# Changing an antibody's contacts with a helicase inhibitor domain

The starting design is an antibody Fv, a pair of heavy and light variable domains, modelled against a mostly helical surface. Its target is a replicative helicase inhibitor G39P N-terminal domain-containing protein from Bacillaceae.

Target: MNKKEIYTLMVLIEAYYEKFQFDQYKLDSWHVVLRKYSFERAHENLLEFVAHSPNPPKISDLFNNSSGGRYIPRIYEIDMTAGED

Starting design: VH: DVQLQESGPSLVKPSQTLSLTCSVTGDSITSDDWSWIRKFPGNRLEYMGYVTTDGSTYYNPSLKSRISITRDTSKNQYYLDLNSVTTEDTATYYCANAMHSYWGQGTLVTVSA VL: DIVLTQSPATLSVTPGNSVSLSCRASQSIGPVLHWYQQKSHESPRLLIKAAKLRLSGIPSRFSGSGSGTDFTLSINSVETEDFGMYFCQQLQYTSDTFGGGTKLEIK

Predicted starting complex, target first:
Amino acid sequence: MNKKEIYTLMVLIEAYYEKFQFDQYKLDSWHVVLRKYSFERAHENLLEFVAHSPNPPKISDLFNNSSGGRYIPRIYEIDMTAGED
Amino acid sequence: DVQLQESGPSLVKPSQTLSLTCSVTGDSITSDDWSWIRKFPGNRLEYMGYVTTDGSTYYNPSLKSRISITRDTSKNQYYLDLNSVTTEDTATYYCANAMHSYWGQGTLVTVSA
Amino acid sequence: DIVLTQSPATLSVTPGNSVSLSCRASQSIGPVLHWYQQKSHESPRLLIKAAKLRLSGIPSRFSGSGSGTDFTLSINSVETEDFGMYFCQQLQYTSDTFGGGTKLEIK
Repeated sequence: MNKKEIYTLMVLIEAYYEKFQFDQYKLDSWHVVLRKYSFERAHENLLEFVAHSPNPPKISDLFNNSSGGRYIPRIYEIDMTAGED
Repeated sequence: DVQLQESGPSLVKPSQTLSLTCSVTGDSITSDDWSWIRKFPGNRLEYMGYVTTDGSTYYNPSLKSRISITRDTSKNQYYLDLNSVTTEDTATYYCANAMHSYWGQGTLVTVSA
Repeated sequence: DIVLTQSPATLSVTPGNSVSLSCRASQSIGPVLHWYQQKSHESPRLLIKAAKLRLSGIPSRFSGSGSGTDFTLSINSVETEDFGMYFCQQLQYTSDTFGGGTKLEIK
């Protein structure tokens, strides 16, 4: 993602989470991590994250990391047998 | 503090190329994305395009065949070239950063025979 | 392509009265709409981001509301320094677009 795309993503996060704030320094810091990551994928992950979390995302939540939050996989990826073994 | 300053000709003839410079001080142009925006007579604003930290460019589709945004990192400047201008390209041209937190003062370019 | 329609084009008001400026999107843009003020001989200034989030240093008489397609900038008790142009901008889709502007002028 370029800085224009990260700006758009951060504005969207601010719209969903009033306690999320950012400035140029935070945008620059996120750019270091997200510079090679797809805007479309980060945007999709954000929209899914917002449905399940009352708190703003960390950068790792935008990488589709199932271990770090309340991310719910796509329905066909949900394994109902996870607790049987 | 970051400051942006537009410079270039105030008068361009139809069919020629409009060329503007944005000089950036207080930050490196490789540290942000930089854009061009114009304001027409009658106060309509148009986002023209931007250049990224790695030199990639993105343009408004309405301008795609006529616009070029380039930069010279050694001079800390970035440029607008708009080809084949008509009187409809008469506008005040602004440079700005990605967050639009820093703007130049604007420069009026008139396209007239 | 997203079209932002601002209305009215010109709004005449006596200082001390309150006004509302409209921005309507041709399709839903969610909350990703900015409001700018531009006074004569100045660059645009961001007032409200994401439809309702007032920037630091912006007077509390400015407020934004709406989501989706219908957005409003409200100015309670207009002051003489508030006259000028007001623009909305969407950032949701691949190209940023601006509304046509509303001129706020003294009645």

All structures and binding outcomes here come from computer prediction, not laboratory measurement. Numbering runs sequentially along each chain; antibody residues are marked heavy or light, and the rest are the target's.

The heavy chain surrounds the target's N-terminus, where heavy D33 hydrogen-bonds to the backbone of K3 and K4, and heavy Y50 meets N2 and K4. The light chain lies along the helix that follows, from Y7 to A15. Salt bridges join light D96 to K4 and light K49 to E14. Each mutant is made from the incumbent, the best design so far.

## 1. What does heavy H100L do?

Heavy H100, in CDR-H3, has no regular contact with the target. Leucine is predicted to strengthen binding, and this mutant becomes the incumbent. The leucine finds no steady partner either, and heavy M99 loses its contact with L27, so the contacts do not explain the gain.

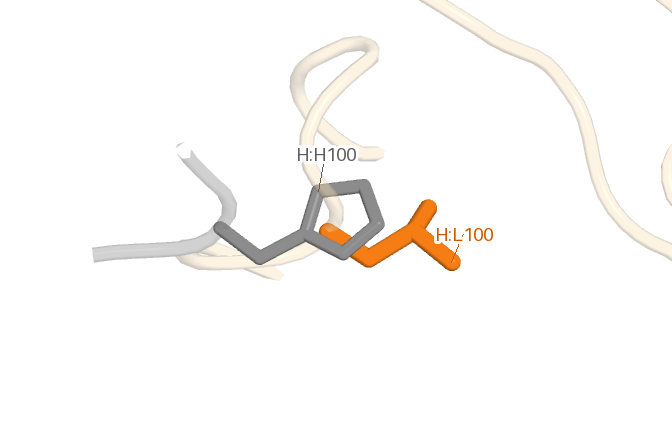
Heavy H100L is shown with the old side chain gray and the new one orange; target residues, blue in close-ups, are too distant to appear. In every panel, a dashed line is a polar contact in that particular model; the description keeps to bonds found in a majority of the models.

## 2. How do heavy T53S and S56D fare with light G30H and P31L?

Heavy T53 rests against K3 and light P31 against L12 and A15, while the other two lack lasting contacts. Predicted binding is about the same, so the incumbent stays.

Light H30 reaches L47, light L31 meets A15 and Y16, and heavy D54 gains a salt bridge to R35. Heavy S53, however, only grazes K3 and H31. Gains and losses may cancel.

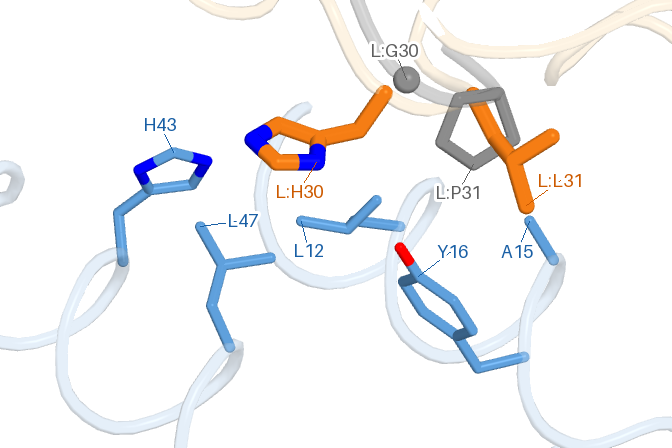
Light P31L and G30H appear with target L12, A15, Y16, H43 and L47.

## 3. Does light Y93F make a difference?

Light Y93 only brushes H43. Removing its hydroxyl leaves predicted binding essentially unchanged, and the change is dropped. The phenylalanine has no steady contact, suggesting that this position contributes little.

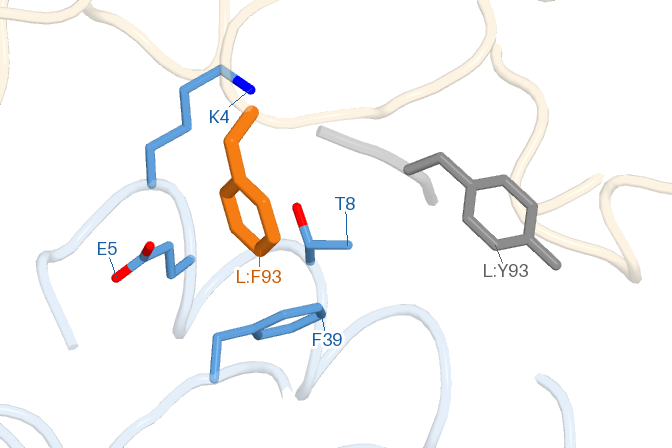
Light Y93F is shown near target K4, E5, T8 and F39, with the old binder overlaid on the new pose.

## 4. What comes of heavy D33Q, Y50F and T53P with light K49R?

Heavy D33 hydrogen-bonds to the K3 and K4 backbone, heavy Y50 does so to N2, heavy T53 touches K3, and light K49 pairs with E14. The combination is predicted to weaken binding greatly and is discarded.

No reliable pose emerges. Losing the aspartate's charge or the tyrosine's hydroxyl could loosen the hold on the N-terminus, but no single change can be blamed.

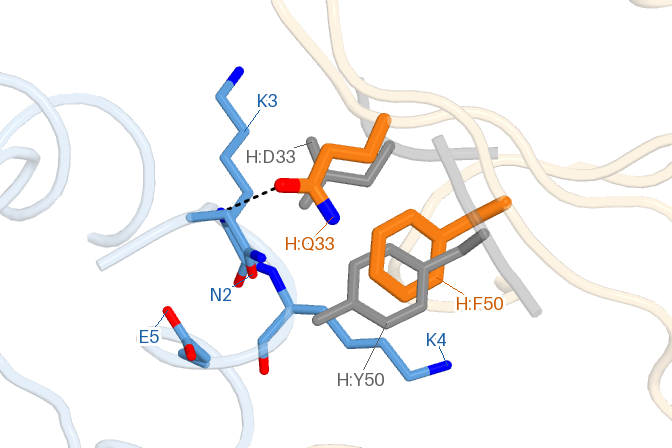
Heavy D33Q and Y50F are drawn with target N2, K3, K4 and E5.

## 5. What happens with light V32W and L91R?

Light V32 touches L12, while light L91 lies against Y7 and hydrogen-bonds through its backbone to T8. Predicted binding weakens sharply, and the incumbent stands. The mutant cannot be placed with confidence. Two larger side chains, one charged, may fit poorly against this largely nonpolar stretch of helix.

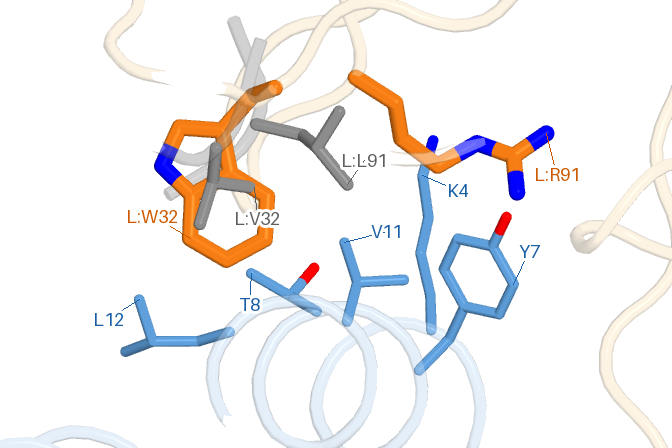
Light V32W and L91R appear beside target K4, Y7, T8, V11 and L12.

## 6. What happens with light V32M and L91P?

The same residues change: light V32 beside L12, and light L91 beside Y7 and T8. This pair is predicted to strengthen binding, and both changes carry forward.

The pose shifts. Light M32 spreads over T8, V11 and L12, while light P91 only skims K4 and T8. Light K49 picks up V11, and light H34 loses both V11 and its hydrogen bond to Y7. Flexible methionine may follow the helix surface well, and proline may reshape CDR-L3, but their effects cannot be separated.

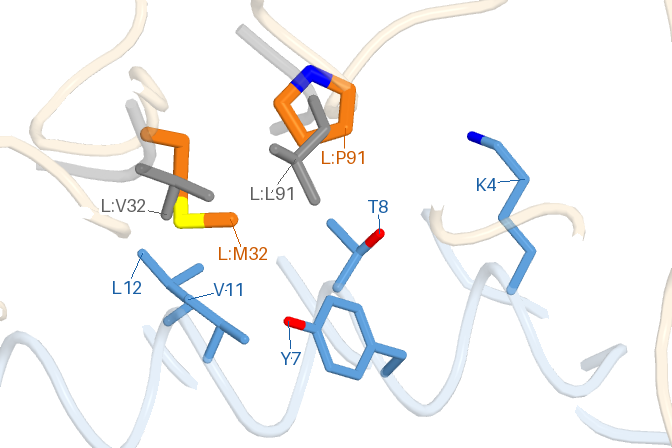
Light V32M and L91P appear beside target K4, Y7, T8, V11 and L12.

## 7. How does heavy Y50V affect binding?

Heavy Y50 hydrogen-bonds to N2 and lies against both N2 and K4. Valine is predicted to weaken binding severely and is not kept. The pose is uncertain, but a short, branched side chain probably replaces neither the ring's broad surface nor its hydrogen bond.

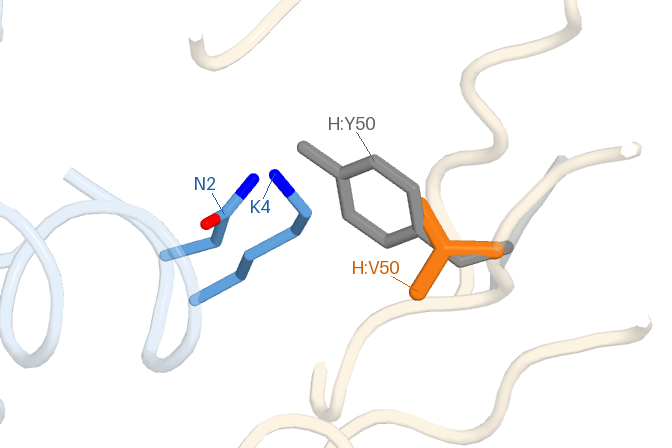
Heavy Y50V is overlaid on the earlier design's pose, with target N2 and K4.

## 8. What about light K52H?

Light K52, in CDR-L2, has no consistent partner on the target. Predicted binding hardly moves, so the lysine stays. Histidine makes only a glancing contact with A15, apparently too little to matter.

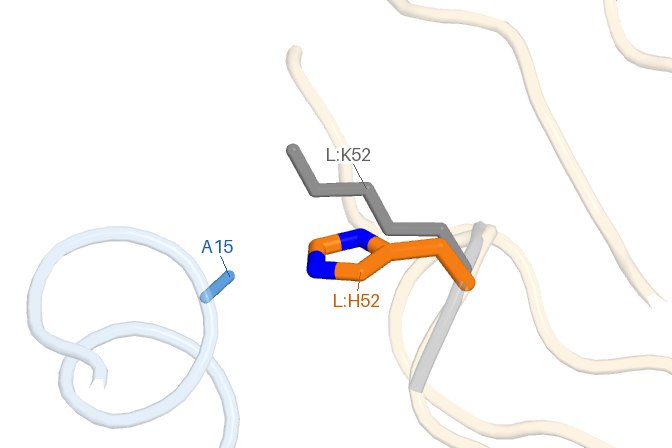
Light K52H is shown with target A15.

## 9. What does heavy Y50N do?

Here asparagine replaces the tyrosine that covers N2 and K4 and hydrogen-bonds to N2. The prediction is for much weaker binding, and the tyrosine stays.

Heavy N50 scarcely reaches K4 and makes no bond to N2, while heavy M99 loses a contact it has with K3 in the incumbent. Together with the valine result, this suggests that the position needs tyrosine's reach and surface, which neither small side chain supplies.

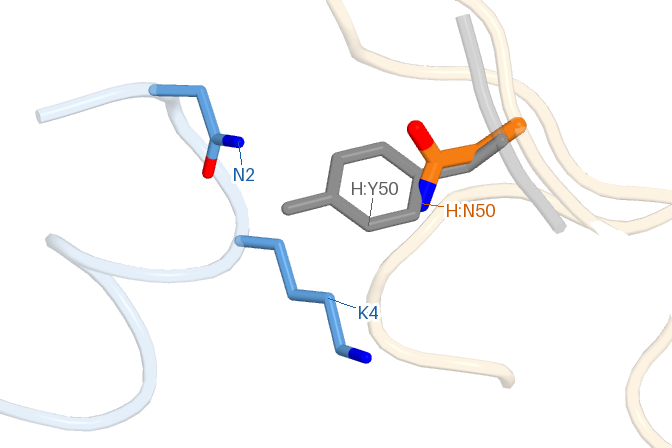
Heavy Y50N is drawn with target N2 and K4.

## 10. Does light Q92E matter?

Light Q92 sits against H43. Predicted binding stays level, and the change is not adopted. Glutamate keeps the contact and adds a hydrogen bond to H43. The cost of drawing a charged group out of water may offset that bond.

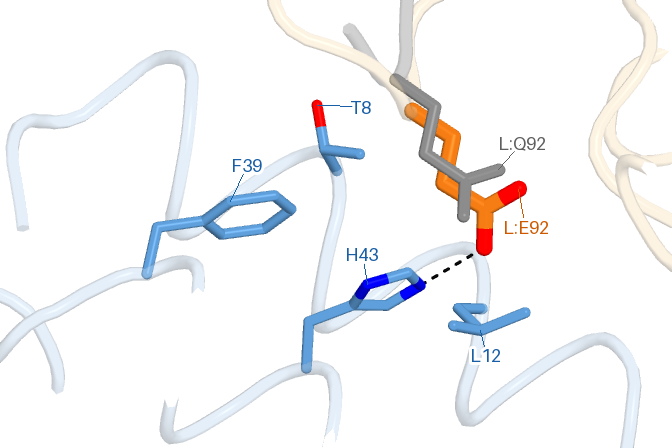
Light Q92E appears with target T8, L12, F39 and H43.

## 11. How does heavy A98Y fare with light P31T, A50F and Q92H?

Heavy A98 touches K4, light P31 meets L12 and A15, light A50 grazes V11 and A15, and light Q92 rests on H43. Together the changes are predicted to weaken binding greatly, and none is kept.

There is no dependable pose to inspect. Aromatic rings in place of two alanines could crowd the interface, although the other changes may contribute.

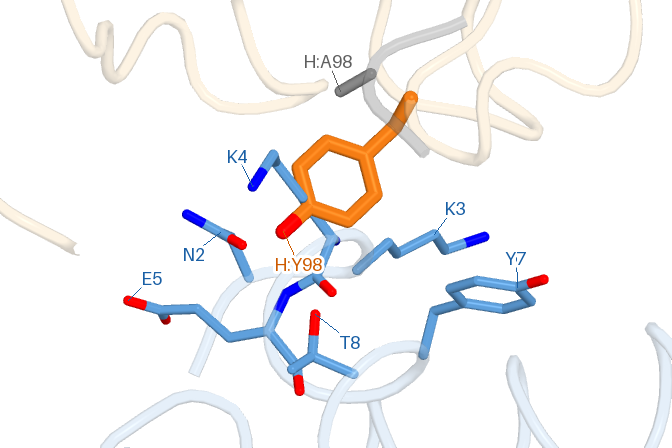
Heavy A98Y is overlaid on the earlier design's pose, among target N2, K3, K4, E5, Y7 and T8.

## 12. What is the effect of light L53S?

Light L53 leans on E14. Serine brings a large predicted weakening of binding, so the incumbent remains.

Light S53 hardly reaches E14, and the pose shifts. Light H34 regains V11, but light K49 loses it, light P31 leaves L12, and heavy M99 leaves K3. Leucine probably steadies the whole arrangement by covering the nonpolar stem of the glutamate.

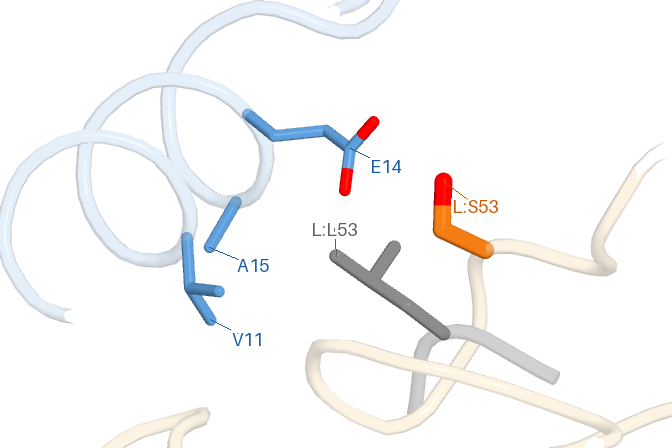
Light L53S is shown with target V11, E14 and A15.

## 13. What comes of heavy T53S and S101V with light G30H and P31L?

Heavy T53 touches K3 and light P31 touches L12 and A15; heavy S101 and light G30 have no steady partners. This set is predicted to strengthen binding and becomes the incumbent.

Heavy S53 keeps K3, heavy V101 reaches Y7, light H30 meets H43 and L47, and light L31 moves to Y16. Light M32 trades V11 for F39, light A50 settles on V11, and light K52 hydrogen-bonds to the A15 backbone.

Broader nonpolar contact is a plausible reason. Three of these changes also appear in mutant 2, with no predicted gain. That does not isolate heavy S101V, because mutant 2 also carries heavy S56D and lacks light M32 and P91.

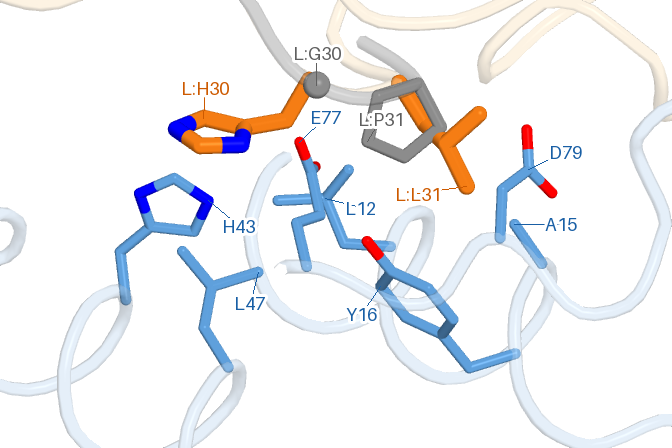
Light P31L and G30H are shown with target residues including L12, A15, Y16, H43 and L47, with the old binder overlaid on the new pose.

## 14. Do heavy D54T and Y58Q make a difference?

Heavy D54 just brushes R35, as heavy Y58 does N2. Predicted binding is little altered, and neither change is kept. Neither new residue holds a contact, which suggests that both positions are peripheral.

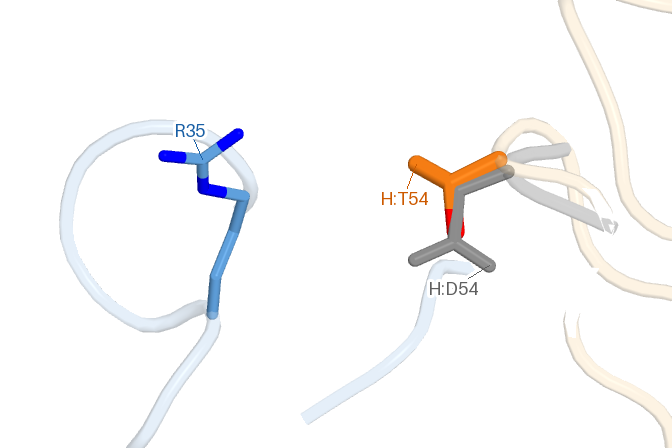
Heavy D54T is drawn with target R35.

## 15. What about heavy D33F with light L53F?

Heavy D33 hydrogen-bonds to the K3 and K4 backbone, and light L53 now covers E14 and A15. Binding is predicted to weaken drastically, and the pair is set aside.

No trustworthy pose results. A phenylalanine side chain cannot accept the aspartate's hydrogen bonds, a likely cost, though the light-chain ring may also fit badly.

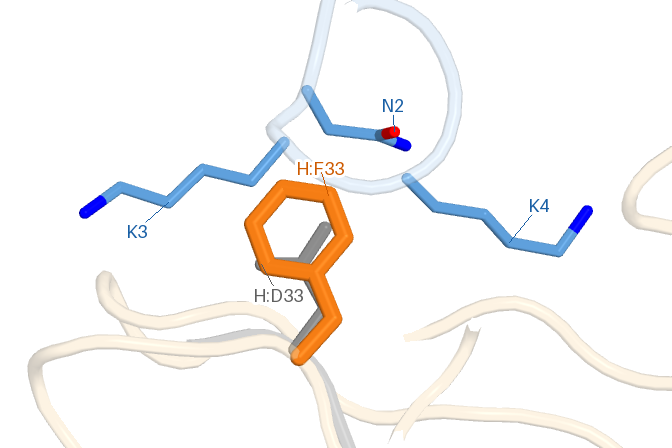
Heavy D33F is overlaid on the earlier design's pose, with target N2, K3 and K4.

## 16. How do heavy D32E and Y50D fare with light L31W and Y93F?

Heavy Y50 holds N2 and K4, and light L31 touches Y16. Heavy D32 merely skims K3, as light Y93 does E40 and H43. Predicted binding is far weaker, leaving the incumbent in place.

The pose is unresolved. Losing heavy Y50 is the main suspect, given the single changes there, but the bulky tryptophan could add to the damage.

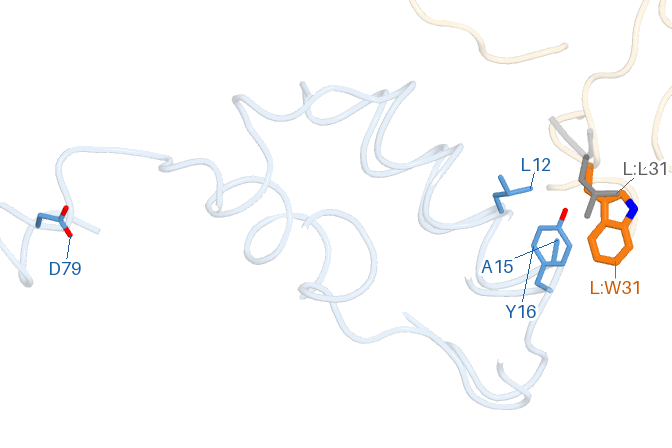
Light L31W appears with target L12, A15, Y16 and D79.

## 17. What do heavy D33L and S53N do?

Both old residues touch K3, and heavy D33 also hydrogen-bonds to the K3 and K4 backbone. The pair is predicted to weaken binding greatly and is rejected.

Heavy L33 touches N2 and K3 without those hydrogen bonds, and heavy N53 only grazes K3. Heavy M99 gains K4, but heavy Y50 and T52 no longer pack against N2. Aspartate suits the exposed backbone NH groups at the start of a helix, so its loss is a likely cause, though it is never changed alone.

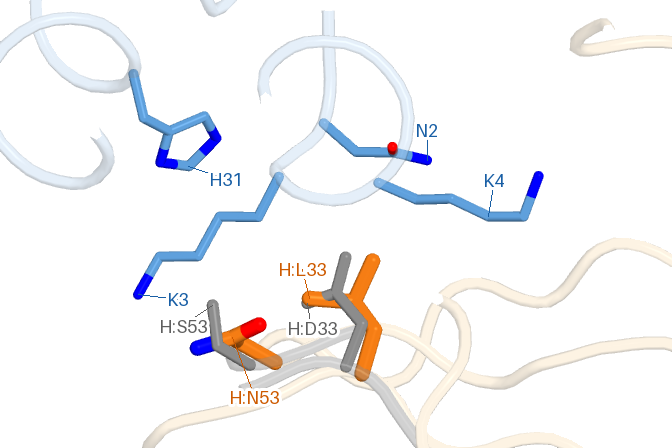
Heavy D33L and S53N are shown with target N2, K3, K4 and H31.

## What does this target want from a binder?

The best design is mutant 13, predicted to bind far more strongly than the start, with a confidently modelled interface. It carries heavy T53S, H100L and S101V, and light G30H, P31L, V32M and L91P.

Final design: VH: DVQLQESGPSLVKPSQTLSLTCSVTGDSITSDDWSWIRKFPGNRLEYMGYVTSDGSTYYNPSLKSRISITRDTSKNQYYLDLNSVTTEDTATYYCANAMLVYWGQGTLVTVSA VL: DIVLTQSPATLSVTPGNSVSLSCRASQSIHLMLHWYQQKSHESPRLLIKAAKLRLSGIPSRFSGSGSGTDFTLSINSVETEDFGMYFCQQPQYTSDTFGGGTKLEIK

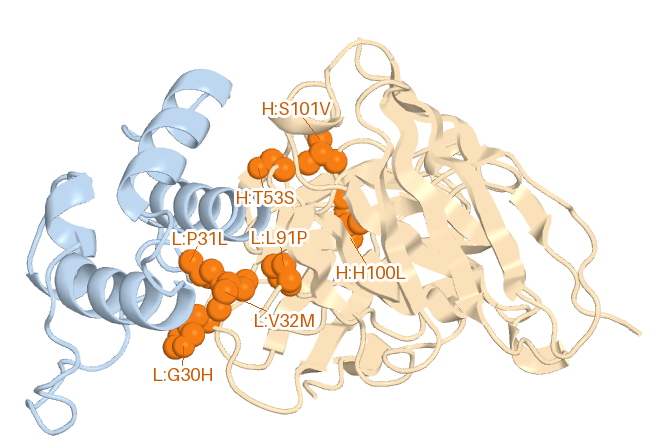
The final complex is shown with the target pale blue, the binder pale orange and side chains that differ from the start as orange spheres.

At the target's N2, K3 and K4, the predictions favor tyrosine at heavy 50, for its ring and hydrogen bond, and probably aspartate at heavy 33, for the backbone. Farther along, they favor leucine at light 53 against E14. The salt bridges from light D96 to K4 and light K49 to E14 persist, though neither is tested alone.

Around these anchors, they favor mostly nonpolar side chains of moderate size: light M32 on T8, L12, F39 and H43, light L31 on Y16, and heavy V101 on Y7, joined by light H30 on H43 and L47 and light P91 with its backbone bonded to K4. These arrive in groups, so the credit is shared.

The predictions argue most directly against shrinking heavy Y50 or light L53. Less certainly, they warn against replacing heavy D33, or putting very bulky side chains at heavy 98 or light 32, 50 and 91, close to the target's helix.